# Designing an antibody Fv against a TerB family protein

The target is a TerB family tellurite resistance protein from Luteimonas.

Target sequence: MPERLPPHLQLALASVPVFTNDGKLDLGELERLLALALADHVLDDDEKRVVANVLDRAEADGVDADVLLRIQEIRSEHALG

Starting Fv, with each chain numbered sequentially: VH: QVQLVQSGAEVKKPGASVKVSCKASGYNFTLLYIHWVRQAPGQGLEYMGWIFIKNGKTNYAQKFQGRVTMTRDTSISTVYMEVRRLRSDDTAVYYCATLSPRQPVWGQGTLVTVSS VL: DIVMTQSPSSLSASVGDRVTITCRASQNIRNSLHWYQHEPGKAPKLLIYAADILKGGVTSRFSGSGSGTDFTLTISTLQPEDFATYYCLQARSFPLTFGGGTKVDIK

Predicted structure:
Amino acid sequence: MPERLPPHLQLALASVPVFTNDGKLDLGELERLLALALADHVLDDDEKRVVANVLDRAEADGVDADVLLRIQEIRSEHALG
Amino acid sequence: QVQLVQSGAEVKKPGASVKVSCKASGYNFTLLYIHWVRQAPGQGLEYMGWIFIKNGKTNYAQKFQGRVTMTRDTSISTVYMEVRRLRSDDTAVYYCATLSPRQPVWGQGTLVTVSS
Amino acid sequence: DIVMTQSPSSLSASVGDRVTITCRASQNIRNSLHWYQHEPGKAPKLLIYAADILKGGVTSRFSGSGSGTDFTLTISTLQPEDFATYYCLQARSFPLTFGGGTKVDIK
């Protein structure tokens, strides 16, 4: 990782695993991540890739149906993948 | 933003098949799951299943397995839903939708009437 | 499949009434419950997602509550445009499943 992430993205990424009940991202946790990472911020291409990788890992670990659909909505809206 | 436009109404006889199209417009449509929901006259909303556009993978609700086929043509951003061996109780308005939790998009609906 | 039991199936109410509609899931769905309004001839309209989050642009007369298995949609002061059928939708697991609907009619 050649560059330090901006603080809002570091905070967003650090918050994700803490809120899952069964080790899987739920919808509330996803919305919190998105609020911290994307609200009032413009991400460059490298930062978008970091967020996309987090979403990829969440999907690979298995998620509830609405979380899956929300992730796909986010990727489409923000060109994350 | 994403928009879904469906093909027009159909009138069919029992035993025939119907194929409803759903054309998506908007960026990154291949990352979408397209769901199908129907409503028979006087009945509630009934979930039928989904297709993932990128790879064509499908998942059908048990009631519809064996009679419903969903396909896509990515070159024209279109999903198809086919119901075979139609019965009179398949008369319904059929919707395609994204069903995402925050900003779902619904097609306008397609009335399919199955009558003798 | 997760079964959603919605009640009442219909009700009659006047403009200005407070209306409460409930859904019960056959198993824990956390907050993966969404509320839709449906008028004949139109596509369903999302009101509330994730049990209690009001969709942008939807009037604050609508509110949702609950988690786990028991969920409530409330219309604080019924208006003429609110006479419609309401559905809950569970989205924890596929197949997604709708409640049976609640038709809200003028008394």

All complexes here are computer models, and the binding outcomes are predictions drawn from them rather than measurements.

## The light chain and the rim of CDR-H1

Compared with the starting design, our reference, does light Tyr49→Pro with light Arg92→Ser improve binding? No, predicted binding is on a par. Framework position 49 makes no lasting contact either way. In CDR-L3, serine gives up arginine's packing and salt bridge with target Asp64 but keeps the backbone hydrogen bond to target Ala65. Light Arg30 gains a salt bridge to target Asp66, which may compensate.

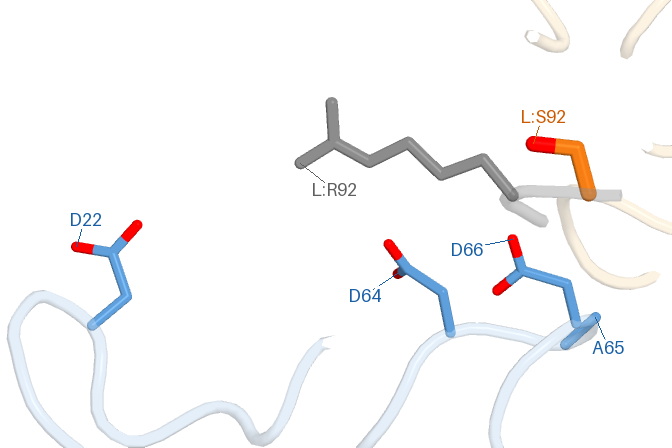
Light Arg92→Ser near target Asp22, Asp64, Ala65 and Asp66, with the old side chain gray, the new one orange and target residues blue. The close-ups each come from a single predicted structure, whose polar contacts are dashed; the text counts only contacts that most of the models share.

What is the expected effect of heavy Leu31→Gly, light Arg30→Asn and light Asn31→Thr? They are expected to leave binding much the same. Glycine loses leucine's packing on target Arg75 and Gly81, light Asn30 lacks the salt bridges to target Asp22 and Asp64, and threonine drops a faint contact with target Leu27. The contacts do not explain why these losses are tolerated.

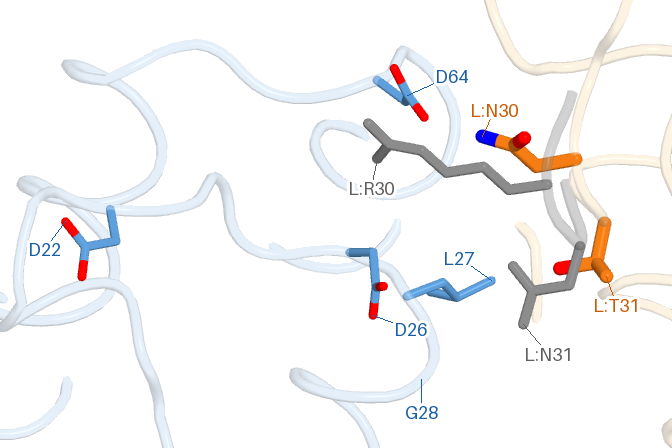
Light Arg30→Asn and Asn31→Thr near target Asp22, Leu27 and Asp64.

## CDR-H3 and the target's helical face

Would heavy Tyr27→Asp, Asn28→Leu and Arg102→Gln make a stronger or weaker binder? Neither; the prediction is comparable to the reference. In CDR-H3, glutamine removes a positive charge lying beside target Arg70 and hydrogen-bonds to target Glu73. Against that, the CDR-H1 substitutions loosen contact with target Ser76, and light Arg30 loses its salt bridge to target Asp22. These effects may cancel.

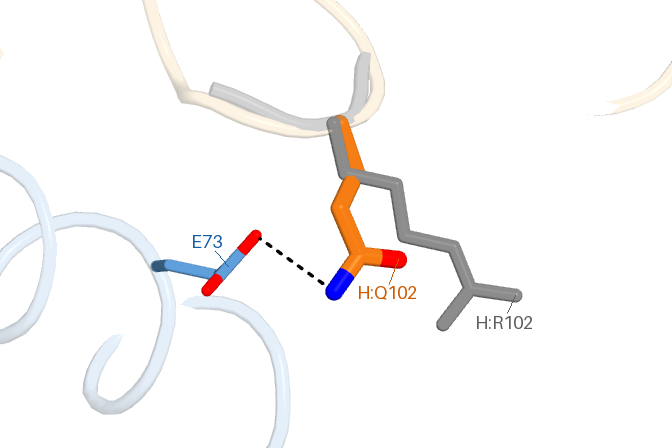
Heavy Arg102→Gln beside target Glu73, with the old binder laid onto the new pose.

Is a design with heavy Tyr27→Phe, light His34→Asn and light Phe94→Tyr likely to gain or lose affinity? Likely neither; predicted affinity holds. The first two substitutions remove only glancing contacts, and tyrosine covers target Ala65 and Leu68 as phenylalanine does. The pose shifts, trading heavy-chain packing on target Leu69 for polar contacts with target Asp56 and Glu59.

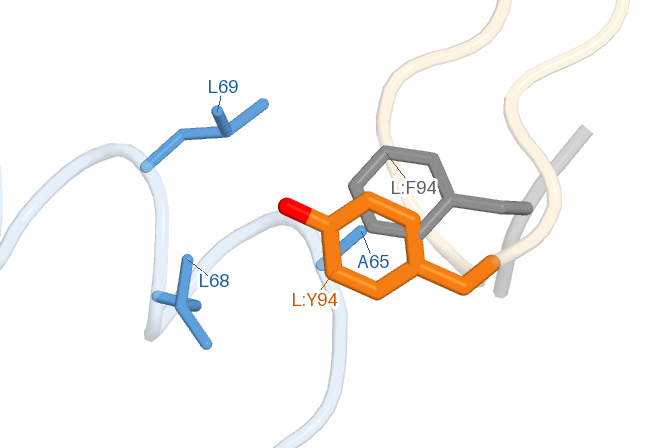
Light Phe94→Tyr near target Ala65, Leu68 and Leu69.

Does heavy Asn28→Met with heavy Tyr33→Phe improve on the reference? No, modelled binding is about level. Methionine reaches past target Ser76 to Ala79, while phenylalanine retains the ring's packing on target Leu68, Leu69 and Gln72. Heavy Tyr33 makes no hydrogen bond in this reference pose, which may be why its hydroxyl can be spared.

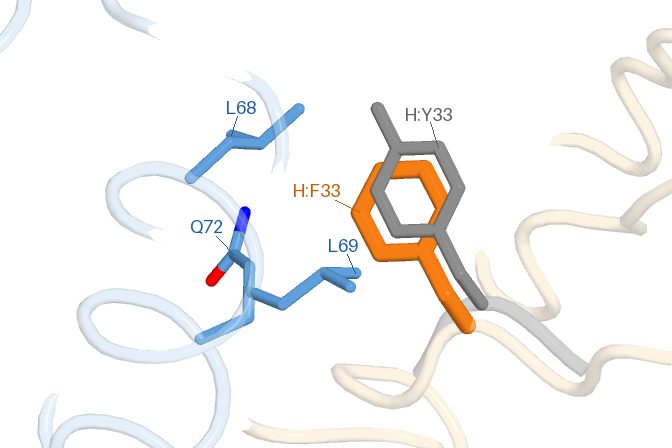
Heavy Tyr33→Phe near target Leu68, Leu69 and Gln72.

What should we expect from heavy Asn28→Ala, Pro101→Gly and Gln103→His? No clear effect on binding is expected. Glycine gives up proline's packing on target Leu27, Asp66, Leu69 and Arg70, and histidine loses a backbone hydrogen bond to target Glu73. New contacts may offset this: heavy Ala28 hydrogen-bonds through its backbone to target Ser76, and heavy Arg102 pairs with target Glu31.

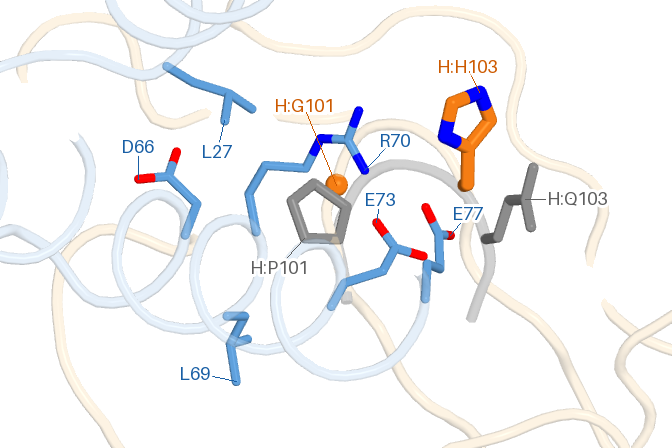
Heavy Pro101→Gly and Gln103→His near target Leu27, Asp66, Leu69, Arg70 and Glu73.

## CDR-L3 and the heavy-chain loops beside it

With light Ser93→Leu and Phe94→Leu, would the binder be stronger or weaker? Stronger, by prediction, and this design becomes the reference. Light Leu93 rests against target Asp64, whereas serine only grazes target Ala65. Light Leu94 still covers target Ala65 and Leu68, with less bulk than a ring.

The pose shifts: heavy Tyr33, His35 and Ser100 come off target Leu69, while heavy Leu31, Trp50 and Phe52 settle on target Ala79, Leu68 and Arg75, respectively. The reshaped CDR-L3 plausibly lets the heavy chain seat better, though neither leucine can be credited alone.

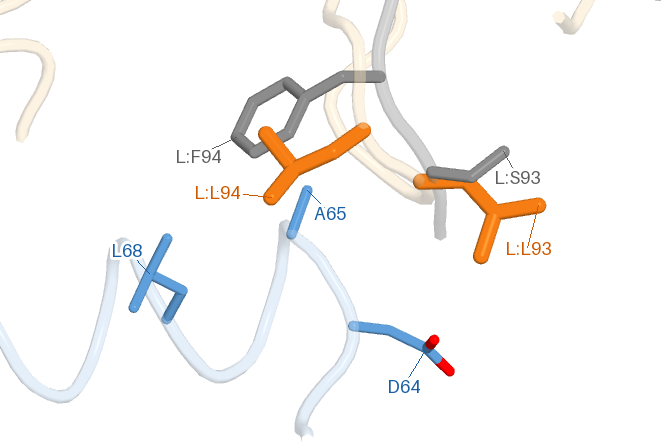
Light Ser93→Leu and Phe94→Leu near target Asp64, Ala65 and Leu68.

Is affinity likely to rise or fall with heavy Leu31→Lys and light Arg92→Trp? It is predicted to fall steeply. In the reference, heavy Leu31 lies against target Arg75, Ala79, Leu80 and Gly81, and light Arg92 forms salt bridges with target Asp64 and Asp66. Lysine would bring a positive charge near target Arg75, and bulky tryptophan cannot pair with the aspartates. The complex cannot be modelled reliably, so these explanations remain conjecture.

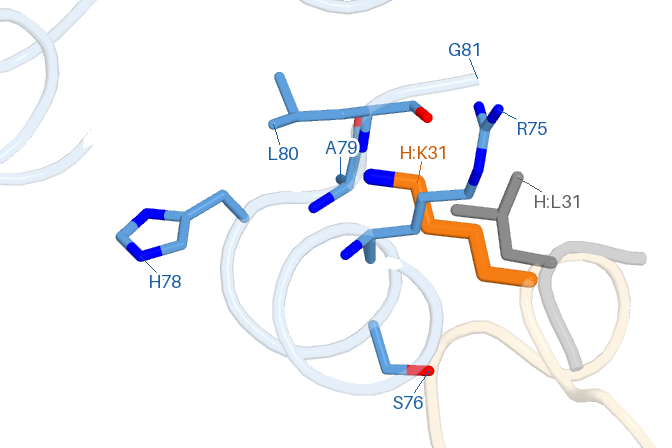
Heavy Leu31→Lys near target Arg75, Ala79, Leu80 and Gly81, with the variant laid onto the earlier design's pose.

Has binding improved with heavy His35→Tyr and light Arg92→Ile? No, predicted binding has declined sharply. Tyrosine keeps histidine's hydrogen bond to target Gln72 and adds packing there and on target Leu69. Isoleucine keeps the backbone bond to target Ala65 but forfeits the salt bridges to Asp64 and Asp66. Since serine is tolerated here in the starting design, the charge may matter more in the shifted pose, or the larger tyrosine may be responsible.

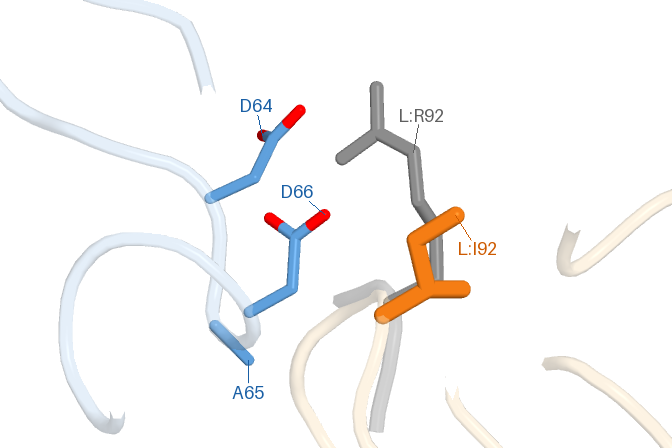
Light Arg92→Ile near target Asp64, Ala65 and Asp66.

How are heavy Tyr33→Phe and light Leu94→Phe expected to affect binding? They are expected to diminish it. In the current reference, heavy Tyr33 hydrogen-bonds to target Glu59, which phenylalanine cannot do. The ring at light 94 contacts target Leu69 instead of Leu68, the pose moves, and heavy Leu31, Trp50 and Phe52 lose the packing they gained with the two leucines. A substitution tolerated in one pose may carry a cost in another, although these two are not separated.

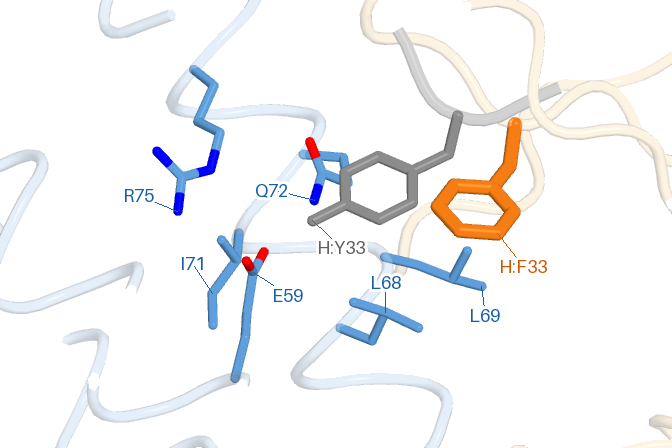
Heavy Tyr33→Phe near target Glu59, Leu68, Leu69, Gln72 and Arg75.

Would you call a design with heavy Leu32→Phe and light Leu94→Ile stronger or weaker? Much weaker, in the prediction. Phenylalanine adds contact with target Ser76, but isoleucine holds only target Ala65 and lets go of Leu68. Heavy Leu31 also leaves target Ala79, and heavy Phe52 leaves target Arg75. Isoleucine branches closer to the backbone than leucine and may fit poorly, or the new ring may disturb CDR-H1.

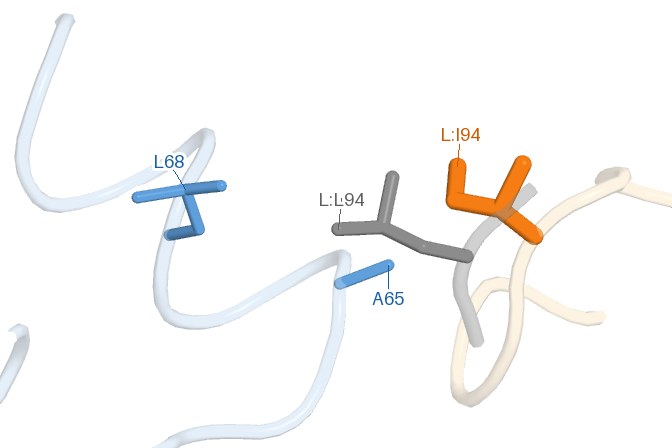
Light Leu94→Ile near target Ala65 and Leu68.

## CDR-H2 and the surrounding loops

Are heavy Lys57→Asn and light Leu96→Met likely to bring a gain or a loss of affinity? A gain is predicted, and both are carried into the reference. Flexible methionine packs against target Ala65 and Leu69, where leucine only brushes Ala65. Asparagine exchanges lysine's faint contact with target Glu59 for faint ones with Asp56 and Ala60.

Nearby, heavy Asn55 hydrogen-bonds to target Asp56, while heavy Lys54 leaves that aspartate and the like-charged target Arg75 to rest on Gly81. Better hydrophobic filling and the rearranged CDR-H2 could both contribute.

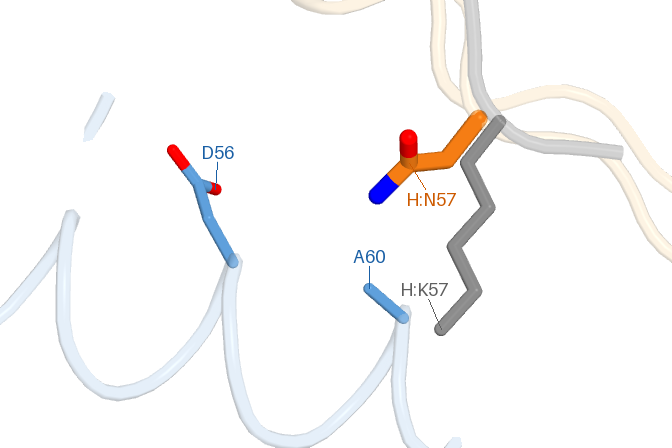
Heavy Lys57→Asn near target Asp56 and Ala60, with the old binder laid onto the new pose.

Compared with this reference, do heavy Phe52→Trp and light Ala91→Lys improve binding? No, binding is predicted to decline greatly, and no dependable pose emerges. In the reference, heavy Phe52 lies against target Arg75, and light Ala91 makes a backbone-to-backbone hydrogen bond with target Asp66. Both replacements are larger, so crowding is plausible, even though lysine's charge would seem to suit an aspartate.

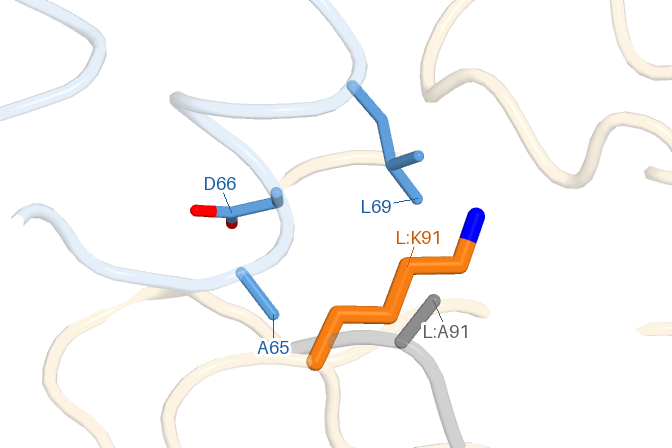
Light Ala91→Lys near target Ala65, Asp66 and Leu69.

What effect is expected from heavy Tyr33→Phe with heavy Phe52→Met? A large drop in binding is expected. Heavy Tyr33 now hydrogen-bonds to target Glu59 and Arg75; phenylalanine loses those bonds and packs only on target Leu68 and Leu69. Methionine fails to replace the ring's contact with target Arg75, and the pose shifts. Together the two aromatic residues probably anchor the heavy chain at that arginine.

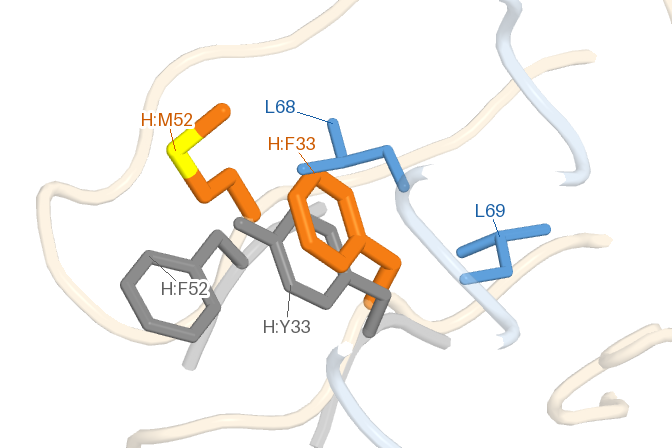
Heavy Tyr33→Phe and Phe52→Met with target Leu68 and Leu69, the old binder laid onto the new pose.

Do heavy Phe29→Val, heavy Pro104→Asn and light Ile53→Lys give a stronger or weaker binder? Stronger, as modelled, so this design becomes the reference. None of these positions holds a lasting target contact before or after, so any effect is presumably indirect, perhaps through loop shape. Heavy Leu31 gains a backbone hydrogen bond to target Gln72 and packing on Leu80, and heavy Tyr33 reaches target Ile71. Heavy His35 and Thr98 give up their bonds to target Gln72.

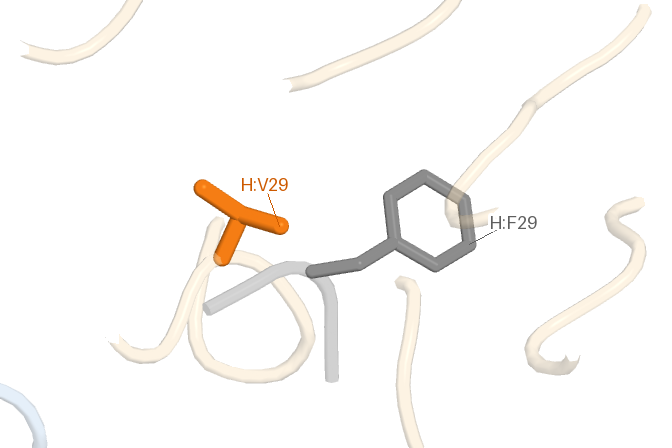
Heavy Phe29→Val, with no target residue close enough to be drawn.

Finally, is a design with heavy Tyr33→Trp and light Leu93→Pro likely to gain or lose affinity? It is predicted to lose affinity. Tryptophan preserves tyrosine's packing but not its hydrogen bonds to target Glu59 and Arg75, suggesting that a ring alone is insufficient in this pose. Proline only skims target Asp64 and Ala65, and heavy Phe52 slips off target Arg75. Either substitution could be responsible.

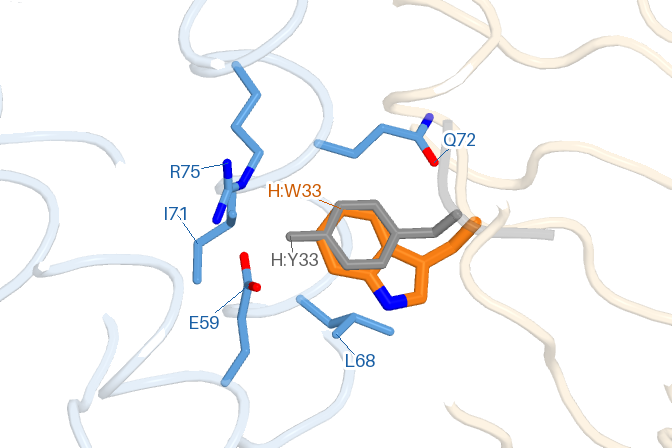
Heavy Tyr33→Trp near target Glu59, Leu68, Ile71, Gln72 and Arg75.

## The whole interface

The best design carries heavy Phe29→Val, Lys57→Asn and Pro104→Asn with light Ile53→Lys, Ser93→Leu, Phe94→Leu and Leu96→Met. It is predicted to bind far better than the start, with a confidently modelled interface.

Final sequence: VH: QVQLVQSGAEVKKPGASVKVSCKASGYNVTLLYIHWVRQAPGQGLEYMGWIFIKNGNTNYAQKFQGRVTMTRDTSISTVYMEVRRLRSDDTAVYYCATLSPRQNVWGQGTLVTVSS VL: DIVMTQSPSSLSASVGDRVTITCRASQNIRNSLHWYQHEPGKAPKLLIYAADKLKGGVTSRFSGSGSGTDFTLTISTLQPEDFATYYCLQARLLPMTFGGGTKVDIK

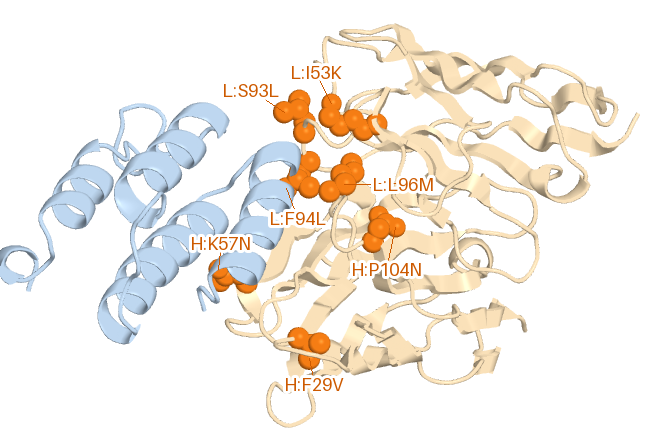
The final complex, with the target pale blue, the binder pale orange and side chains that differ from the start as orange spheres.

At target Asp64 through Leu69, the predictions favor a positive charge beside moderately sized hydrophobic side chains. Light Arg30 and Arg92 pair with the aspartates, light Ala91 and Arg92 provide backbone hydrogen bonds, and light Leu93, Leu94 and Met96 supply the packing.

Along the target's helices, they favor tyrosine at heavy 33, able to pack and to hydrogen-bond with target Glu59 and Arg75, supported by the rings of heavy Trp50 and Phe52. Hydrophobic heavy Leu31 covers target Ala79 through Gly81, and polar heavy Asn55 and Asn57 meet target Asp56.

In this pose, the predictions argue against removing the heavy Tyr33 hydroxyl or the light Arg92 charge, replacing heavy Phe52 or light Leu94, and putting lysine at heavy 31 or light 91. Each warning comes from substitutions made in pairs, so individual blame remains uncertain.